# Fitting an antibody to an anti-sigma factor antagonist

A lone phenylalanine sits on a loop at the binding site of the anti-sigma factor antagonist from Fusibacter, beside a helix bearing both hydrophobic and charged side chains. The binder is an antibody Fv.

Target sequence: MEKHVDGTSVRLVLNDDLTANNVPVFNDEVDDNLKNSNSMDELVLDLVNTENIDSVGVTFVIGLYKRVKDEGKLFRVVGASQDVQSLFKLMKLDQFFEMEA

Starting design: VH: QVQLVQSGGGVVQPRRSLRLSCAASGFTLSDFDMHWVRQAPGKGLEWVAVILDFEDLTYYADSVKGRFTVSRDNSKNTLYLQMNSLRAEDTSVYYCARGNYPEGSYAFYIGYLDTWGQGTLVTVSS VL: QPVLTQPPSASGSPGQRVTISCSGSSSVGLEFGLNWYQQLPGTAPKLLIYSGNNRPSGVPDRFSGSKSGTSASLAISGLQSEDEAVYYCAAWSKSRPFGWVFGGGTKLTVL

In silico complex, binder last:
Amino acid sequence: MEKHVDGTSVRLVLNDDLTANNVPVFNDEVDDNLKNSNSMDELVLDLVNTENIDSVGVTFVIGLYKRVKDEGKLFRVVGASQDVQSLFKLMKLDQFFEMEA
Amino acid sequence: QVQLVQSGGGVVQPRRSLRLSCAASGFTLSDFDMHWVRQAPGKGLEWVAVILDFEDLTYYADSVKGRFTVSRDNSKNTLYLQMNSLRAEDTSVYYCARGNYPEGSYAFYIGYLDTWGQGTLVTVSS
Amino acid sequence: QPVLTQPPSASGSPGQRVTISCSGSSSVGLEFGLNWYQQLPGTAPKLLIYSGNNRPSGVPDRFSGSKSGTSASLAISGLQSEDEAVYYCAAWSKSRPFGWVFGGGTKLTVL
Repeated sequence: MEKHVDGTSVRLVLNDDLTANNVPVFNDEVDDNLKNSNSMDELVLDLVNTENIDSVGVTFVIGLYKRVKDEGKLFRVVGASQDVQSLFKLMKLDQFFEMEA
Repeated sequence: QVQLVQSGGGVVQPRRSLRLSCAASGFTLSDFDMHWVRQAPGKGLEWVAVILDFEDLTYYADSVKGRFTVSRDNSKNTLYLQMNSLRAEDTSVYYCARGNYPEGSYAFYIGYLDTWGQGTLVTVSS
Repeated sequence: QPVLTQPPSASGSPGQRVTISCSGSSSVGLEFGLNWYQQLPGTAPKLLIYSGNNRPSGVPDRFSGSKSGTSASLAISGLQSEDEAVYYCAAWSKSRPFGWVFGGGTKLTVL
């Protein structure tokens, strides 16, 4: 995963599918990349390189959003394919954070 | 002491409705994911539904989707399962259960059901 | 289709060690470890093992879990008559349908 900082906005670009095999590695990378991020006020999860997502991947996004919201910070998803967006809408997650292609 | 006490079961005819209750004590219900699991007579366990501590978001097994609604009343510390359009195959003991996670985790895929209610029998017969 | 498969029965004599296997299809999250639930006759299920090999408070250490690849096992050492129960493995479904998947249960008989 790649970290891009733009002011107080941190964007994390995933480098693989958001599936059960990858979620543990992504959780560790999130912890590493957000260490000492006290000045961050927004996290952007970038799914431009993510073609596939399974139900474990959805729970990763839920967990990440809950962590960011509990700290009083903003969260959004970018780079989501049409299939990924449709799954998030089916799971009613589009109600809680912005999601765009 | 963490405890879940269930009520509201009984015998009902097909296509009728029933609401199950699950009263929590020893913890704040809204801080945890809460699940419903059922067991048909002589059969195994089947997951039914969850209400997450996250925004009260709900998910359902395909077998009950559109017919069952899970909800909670935080002022009464009570979980509910509204069961509509009941069918003979819904005959089961229904358990409520508290979801929990390893310390420091927020993903329910690594979670577990740490406390179960005593179960409530629902019999759907004509 | 997410499936966890257990033997329908197991047996052992008092003092012996018994293992109960659980295997999952590729659509079940075995890589996160399995949960095990004990159901004594006429009672609600009780959490016995979580996340592979962790015991909640009050569960004796003669109960243990392990995993290898797409398979997991519950081991019960020093078998007692009170261990006669049905044992369920459980894991998260990685595919649709979304939710927890339970194995079919293993009825343990103490001879």

All structures and changes in binding described here are predictions, not measurements. Numbering is sequential along each chain rather than by an antibody scheme. Binder residues are marked heavy-chain or light-chain; unmarked residues belong to the target.

## Candidate 1

The swaps are heavy-chain phenylalanine 108 to tyrosine, in CDR-H3, and light-chain serine 95 to isoleucine, in CDR-L3. The old residues only graze Ile62 and Ser55, respectively.

The pair is expected to enhance affinity and is kept. The new tyrosine packs against Thr59 and Ile62, while the isoleucine remains peripheral. Heavy-chain Tyr106 gains contact with Phe60 and Gly63 and a hydrogen bond to Asp31, so a better-seated CDR-H3 may be responsible.

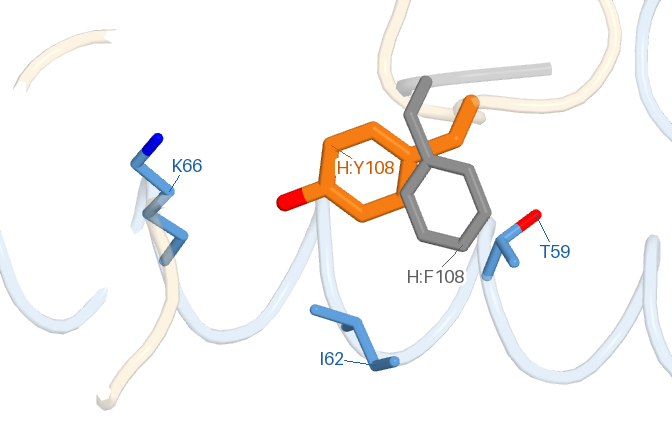
Heavy-chain phenylalanine 108 to tyrosine near Thr59, Ile62 and Lys66, with the old side chain gray, the new one orange and target residues blue. Dashes in these pictures mark polar contacts in a single prediction; the text goes by what most predictions agree on, which may be fewer bonds.

## Candidate 2

This candidate takes heavy-chain phenylalanine 54 to leucine, leucine 57 to isoleucine and tyrosine 109 to proline. The first two, in CDR-H2, touch Leu93 and Phe96, the phenylalanine also reaching Ile62 and Tyr65. The tyrosine rests on Val23 and Val56.

Predicted binding is much weaker, and no reliable complex emerges. Proline may distort CDR-H3, but its effect cannot be separated from the others.

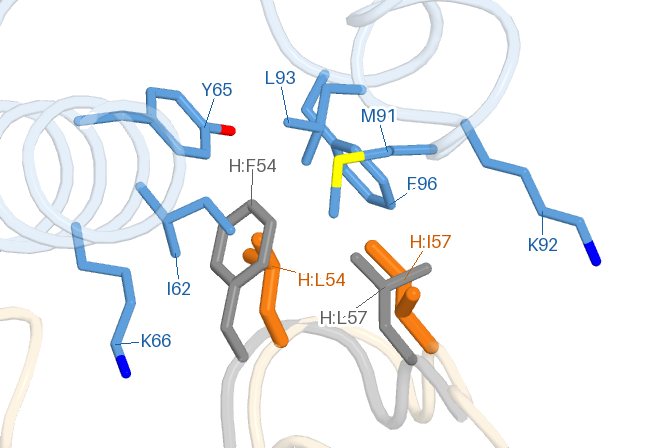
Heavy-chain phenylalanine 54 to leucine and leucine 57 to isoleucine, near Ile62, Tyr65 and Phe96.

## Candidate 3

Heavy-chain tyrosine 106 goes to glutamine, heavy-chain tyrosine 108 to leucine and light-chain lysine 94 to isoleucine. The first tyrosine hydrogen-bonds to Asp31 and Arg67, the second covers Thr59 and Ile62, and the lysine touches Ala20 while its backbone bonds to Ser55.

The swaps are expected to reduce affinity sharply, leaving the binding mode uncertain. Removing both rings plausibly costs too much contact with the helix.

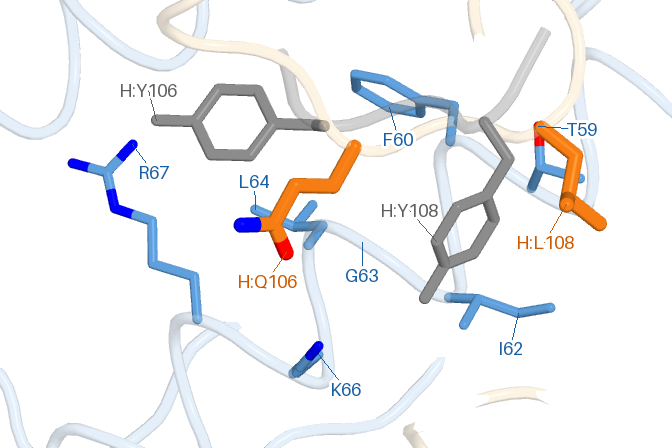
Heavy-chain tyrosine 106 to glutamine and tyrosine 108 to leucine, overlaid on the earlier pose near Thr59, Ile62 and Arg67.

## Candidate 4

Heavy-chain tyrosine 108 to serine accompanies light-chain phenylalanine 98 to asparagine. The tyrosine lies on Thr59 and Ile62, the phenylalanine on Ser55 and Met91.

This candidate is predicted to bind far more weakly and cannot be placed with confidence. Small polar groups probably leave these largely nonpolar surfaces uncovered.

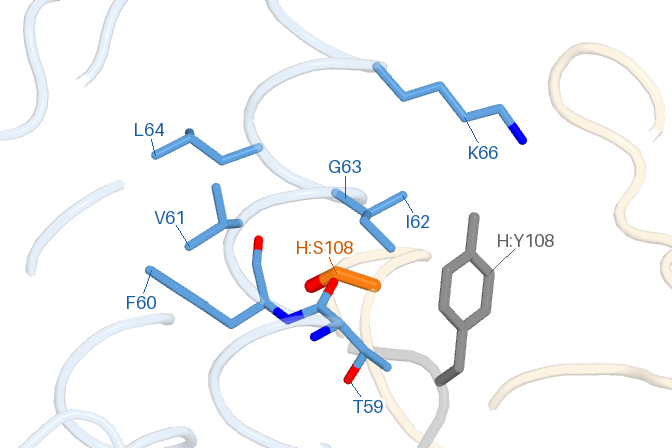
Heavy-chain tyrosine 108 to serine, superposed on the earlier pose near Thr59, Ile62 and Gly63.

## Candidate 5

The heavy-chain swaps are phenylalanine 54 to glycine, tyrosine 59 to arginine and tyrosine 108 to lysine. All three rings touch the target: the first around Tyr65 and Phe96, the second at Met91, whose backbone it hydrogen-bonds, and the third at Thr59 and Ile62.

Expected affinity falls steeply, with no dependable structure. Lost packing and added positive charge near a lysine-bearing helix could both contribute.

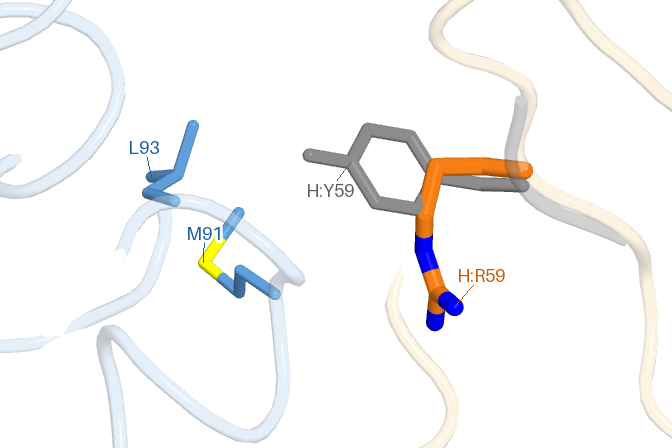
Heavy-chain tyrosine 59 to arginine, overlaid on the earlier pose beside Met91 and Leu93.

## Candidate 6

Heavy-chain phenylalanine 54 to isoleucine joins light-chain glutamate 31 to lysine and lysine 94 to asparagine. The phenylalanine contacts Ile62, Tyr65, Leu93 and Phe96; the glutamate, in CDR-L1, touches Asn21; the lysine meets Ala20 and Ser55.

The design is predicted to bind much more tightly and becomes the best design so far. Isoleucine packs on Tyr65 and Lys66, and neighboring heavy-chain Glu55 gains a hydrogen bond to Tyr65, perhaps because the ring no longer crowds it. The asparagine retains a backbone bond to Ser55, while the new lysine makes little contact. Heavy-chain Tyr106 leaves Asp31 and gains Lys66. No single swap can be credited.

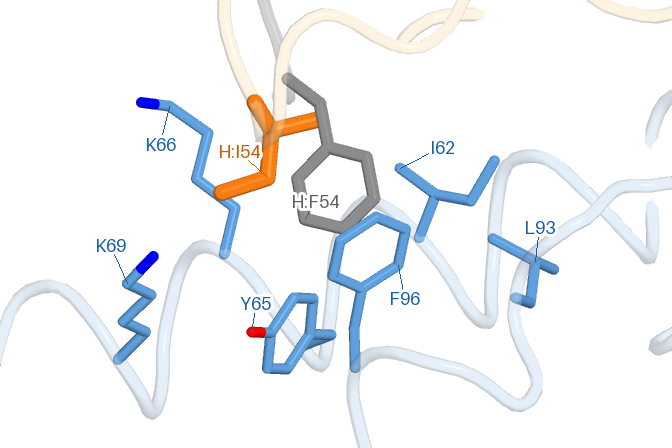
Heavy-chain phenylalanine 54 to isoleucine, among Ile62, Tyr65, Lys66 and Phe96.

## Candidate 7

Heavy-chain alanine 107, which brushes Asn27, goes to valine. Light-chain serine 93, whose backbone bonds to Ser55, goes to arginine.

A large drop in affinity is predicted. Valine packs on Asn27 and arginine preserves the backbone bond, but heavy-chain Tyr109 loses its hydrogen bond to Asn27 and heavy-chain Tyr108 leaves Gly63. The added bulk may displace useful neighbors.

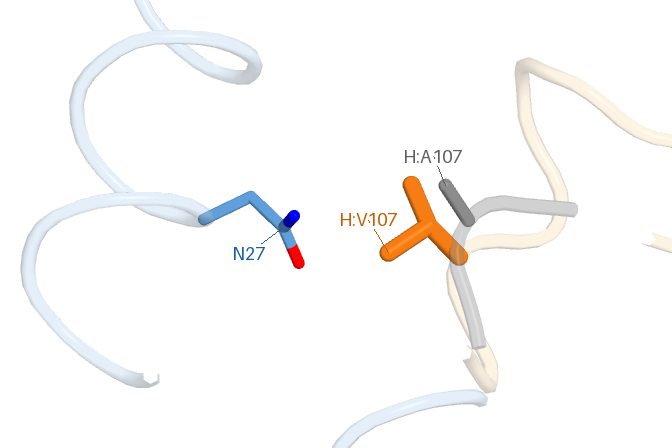
Heavy-chain alanine 107 to valine, beside Asn27.

## Candidate 8

The swaps are heavy-chain aspartate 53 to tyrosine, heavy-chain threonine 58 to histidine and light-chain phenylalanine 32 to leucine. The aspartate forms a salt bridge with Lys66, the threonine makes no lasting contact, and the phenylalanine covers Ala20, Pro24 and Val56.

Together they are expected to reduce affinity greatly. Tyrosine packs on Lys66 and hydrogen-bonds to Asp70, histidine stays clear, and leucine keeps the ring's partners. The original salt bridge disappears, but heavy-chain Asp33 forms another with Lys66, so the contacts do not readily explain the loss.

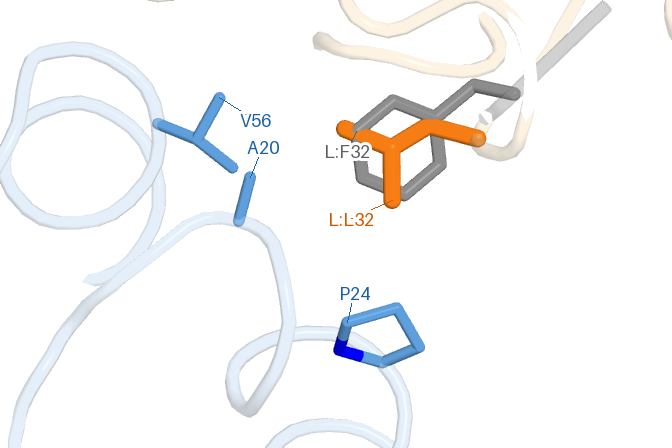
Light-chain phenylalanine 32 to leucine, against Ala20, Pro24 and Val56.

## Candidate 9

Here heavy-chain leucine 57 goes to methionine, tyrosine 59 to glycine and alanine 107 to tyrosine. The leucine touches Leu93 and Phe96, the tyrosine bonds to the Met91 backbone, and the alanine skims Asn27.

Much weaker binding is predicted, without a trustworthy pose. Glycine cannot replace the side-chain hydrogen bond, and the new ring may crowd Asn27.

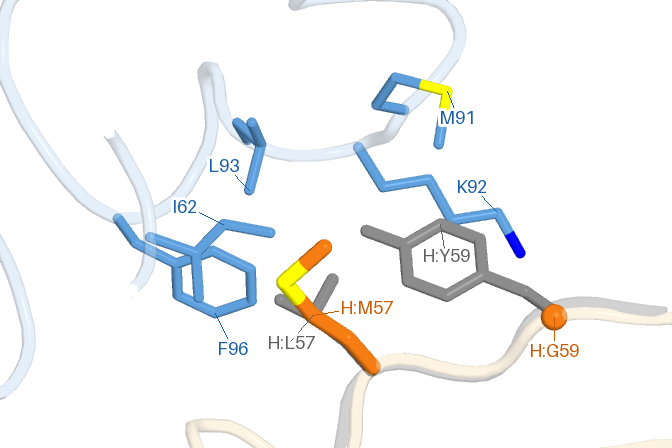
Heavy-chain leucine 57 to methionine and tyrosine 59 to glycine, set on the earlier pose near Met91, Leu93 and Phe96.

## Candidate 10

Heavy-chain tyrosine 59 to phenylalanine and tyrosine 109 to phenylalanine remove hydroxyls from residues that hydrogen-bond to Met91 and Asn27, respectively. Light-chain phenylalanine 32, lying on Ala20, Pro24 and Val56, goes to histidine.

The candidate is predicted to bind far more weakly. The antibody shifts, and of the new residues only heavy-chain Phe59 even grazes the target, at Ile62. The hydroxyls may help fix its position, though the polar histidine could also disturb it.

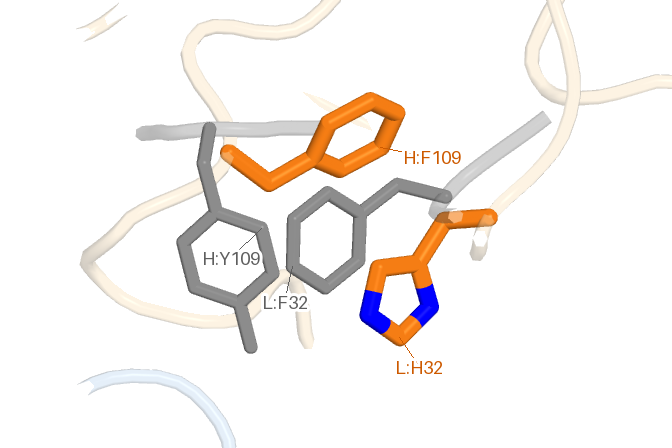
Heavy-chain tyrosine 109 to phenylalanine and light-chain phenylalanine 32 to histidine, with the old binder laid onto the new pose and no target residue close enough to draw.

## Candidate 11

Within CDR-H2, heavy-chain aspartate 53 goes to asparagine, glutamate 55 to leucine and leucine 57 to isoleucine. The acids pair with Lys66 and Lys69, respectively, and the leucine contacts Leu93 and Phe96.

Predicted affinity drops heavily, and the complex is no longer well defined. Removing both negative charges opposite the lysines is a likely cause.

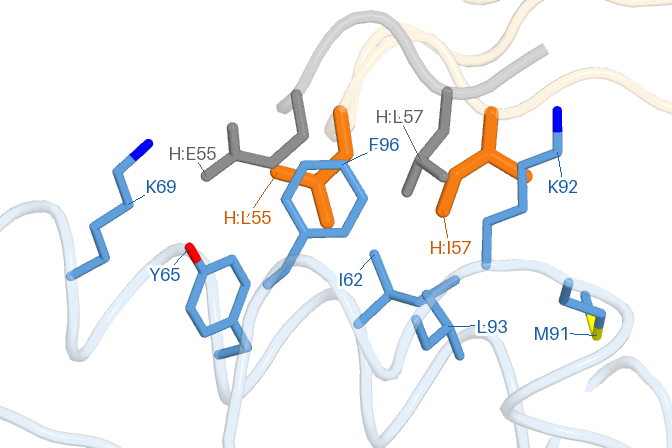
Heavy-chain glutamate 55 to leucine and leucine 57 to isoleucine, near Tyr65, Lys69 and Phe96.

## Candidate 12

Heavy-chain tyrosine 106 to glycine comes with light-chain phenylalanine 32 to tyrosine and phenylalanine 98 to tyrosine. The heavy-chain ring spans Gly63, Lys66 and Arg67 and bonds to Asp70. The light-chain rings cover the Pro24 patch and Thr59 with Ile62, respectively.

This combination is expected to reduce affinity severely and yields no convincing arrangement. Glycine removes a broad contact, and the added hydroxyls may fit poorly against nonpolar surfaces.

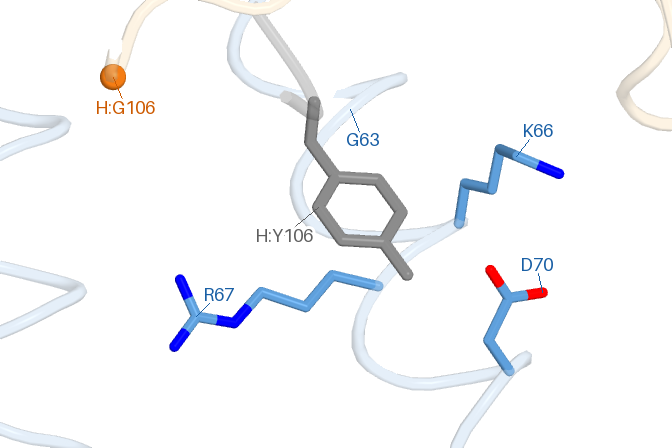
Heavy-chain tyrosine 106 to glycine, superposed on the earlier pose near Gly63, Lys66, Arg67 and Asp70.

## Candidate 13

The swaps are heavy-chain isoleucine 110 to aspartate, light-chain phenylalanine 32 to valine and light-chain arginine 96 to valine. The isoleucine has no steady partner, the phenylalanine covers Ala20, Pro24 and Val56, and the arginine just reaches Ser55.

Tighter binding is predicted, and all three carry forward. Light-chain Val32 keeps Pro24 and Val56, while the other new residues remain marginal. Heavy-chain Tyr106 gains packing on Asp70, and heavy-chain Tyr109 on Asn27, though both lose other contacts. A more negative binder may suit the basic helix, but the contacts leave the cause open.

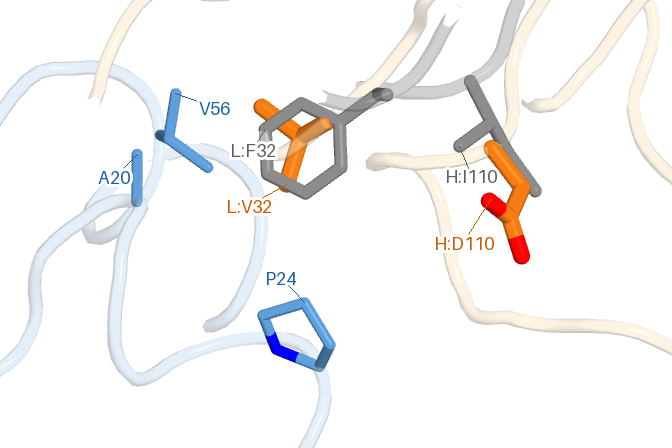
Light-chain phenylalanine 32 to valine and heavy-chain isoleucine 110 to aspartate, with Ala20, Pro24 and Val56.

## Candidate 14

Heavy-chain tyrosine 106 goes to glutamine and tyrosine 108 to isoleucine. The former engages Lys66, Arg67 and Asp70, the latter Ile62 and Gly63.

The pair is expected to reduce affinity. Glutamine reaches only Lys66 and isoleucine only Thr59, and the Asp70 hydrogen bond is lost. Smaller side chains apparently cover the helix less well.

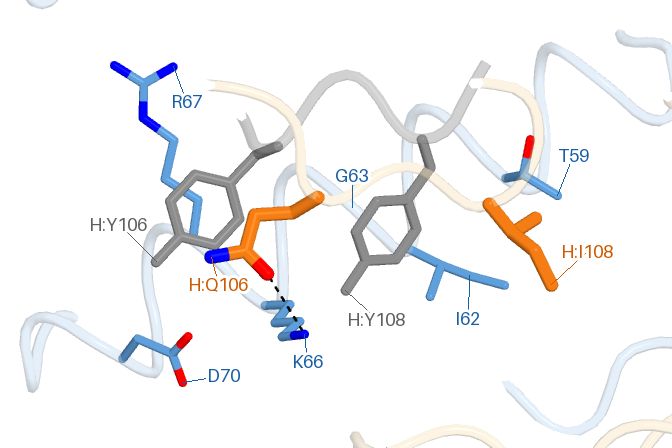
Heavy-chain tyrosine 106 to glutamine and tyrosine 108 to isoleucine, along Thr59, Ile62, Lys66 and Asp70.

## Candidate 15

Heavy-chain tyrosine 108, on Ile62 and Gly63, returns to phenylalanine. Light-chain phenylalanine 98, on Thr59 and Ile62, goes to glutamate.

The result is predicted to bind much more weakly. The restored ring packs on Thr59 and Ile62, but the glutamate makes no steady contact. Replacing a hydrophobic contact with a charge is the likelier cost, although the lost hydroxyl may also matter.

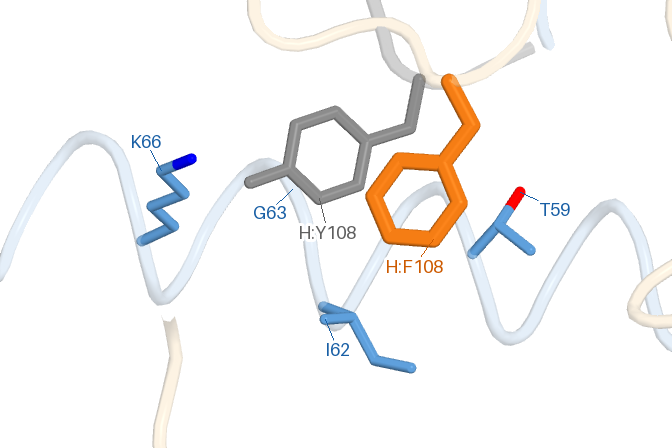
Heavy-chain tyrosine 108 to phenylalanine, near Thr59, Ile62, Gly63 and Lys66.

## Candidate 16

Heavy-chain tyrosine 59 to serine is combined with light-chain lysine 31 to glutamine and valine 96 to glutamine. The tyrosine packs on Ile62 and Met91 and bonds to the latter's backbone. The lysine lightly touches Asn21 and Pro24, and the valine Ser55.

Expected affinity declines. The pose shifts, the serine loses the target, and the glutamines make little or no contact. Serine has a hydroxyl but is probably too short to reach Met91.

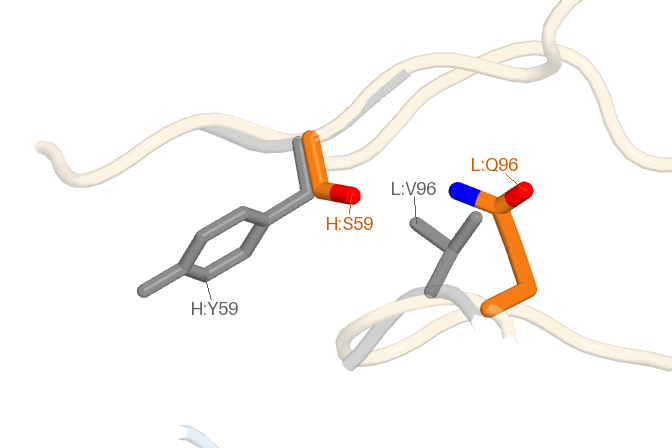
Heavy-chain tyrosine 59 to serine and light-chain valine 96 to glutamine, with the old binder laid onto the new pose and no target residue within drawing range.

## Candidate 17

Heavy-chain leucine 57 goes to phenylalanine, heavy-chain tyrosine 109 to phenylalanine and light-chain serine 27 to isoleucine. The leucine meets Leu93 and Phe96, the tyrosine meets Val23, Pro24 and Asn27, and the serine has no regular contact.

The antibody is predicted to bind more weakly, in a different pose. Heavy-chain Phe57 touches Ile62 and Phe96, heavy-chain Phe109 keeps only Asn27, and the isoleucine stays clear. Extra bulk beside Phe96 or the missing hydroxyl could drive the rearrangement.

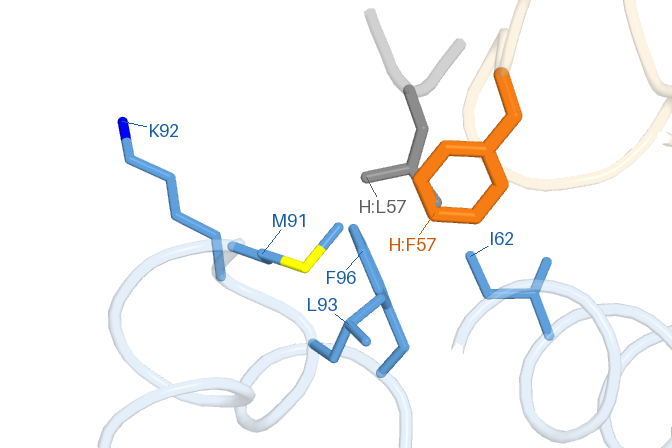
Heavy-chain leucine 57 to phenylalanine, near Ile62, Leu93 and Phe96.

## Candidate 18

In CDR-L3, light-chain serine 93 goes to aspartate and glycine 99 to alanine. The serine's backbone bonds to Ser55; the glycine has no stable target contact.

These swaps are expected to enhance affinity and are retained. Aspartate keeps the backbone bond and alanine stays out of contact. Light-chain Lys31 gains a hydrogen bond to Asn21, while light-chain Ile95 loses one to Ser55. Alanine may stiffen the loop, but the contacts offer no clear explanation.

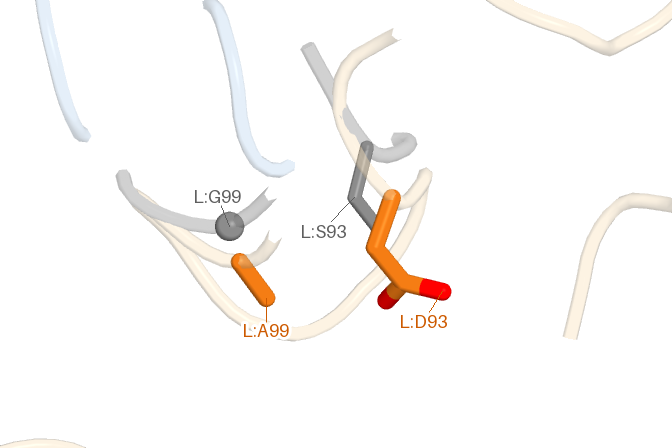
Light-chain serine 93 to aspartate and glycine 99 to alanine, with no target residue near enough to show.

## What the target asks of a binder

Candidate 18 is the best design overall, incorporating the swaps of candidates 1, 6 and 13. It is predicted to bind much more tightly than the starting design, with a confidently modelled interface.

Final design: VH: QVQLVQSGGGVVQPRRSLRLSCAASGFTLSDFDMHWVRQAPGKGLEWVAVILDIEDLTYYADSVKGRFTVSRDNSKNTLYLQMNSLRAEDTSVYYCARGNYPEGSYAYYDGYLDTWGQGTLVTVSS VL: QPVLTQPPSASGSPGQRVTISCSGSSSVGLKVGLNWYQQLPGTAPKLLIYSGNNRPSGVPDRFSGSKSGTSASLAISGLQSEDEAVYYCAAWDNIVPFAWVFGGGTKLTVL

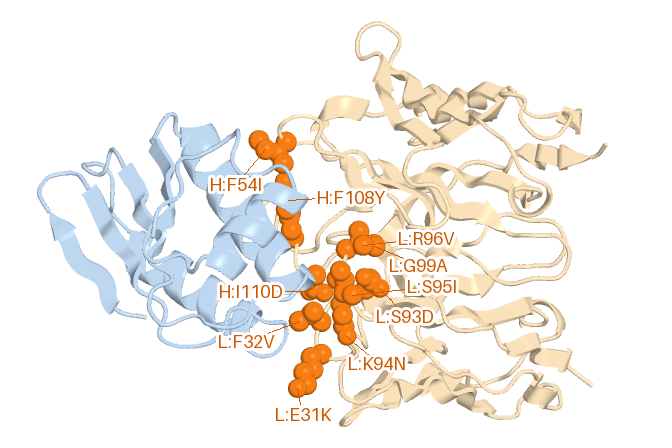
The final complex, with the target pale blue, the binder pale orange and side chains that differ from the start as orange spheres.

Because swaps always came in groups, preferences at individual positions are inferences. The predictions favor aromatic cover along the helix from Thr59 to Asp70: heavy-chain Tyr106 bonding to Asp70, heavy-chain Tyr108 over Ile62 and Gly63, and light-chain Phe98 on Thr59 and Ile62. To either side, they favor heavy-chain Tyr59 for the Met91 backbone and heavy-chain Tyr109 for Val23, Pro24 and Asn27.

In CDR-H2, the favored pattern places acids near the target's lysines, with heavy-chain Asp53 at Lys66 and heavy-chain Glu55 at Lys69. Aliphatic heavy-chain Ile54 and Leu57 meet Tyr65 and Phe96, respectively. Light-chain Val32 suffices for Pro24 and Val56, while light-chain Asp93 and Asn94 hold Ser55 through their backbones.

The predictions argue against shrinking the contacting tyrosines or removing their hydroxyls, neutralizing the CDR-H2 acids, making light-chain position 98 polar, or enlarging heavy-chain Ala107 beside Asn27.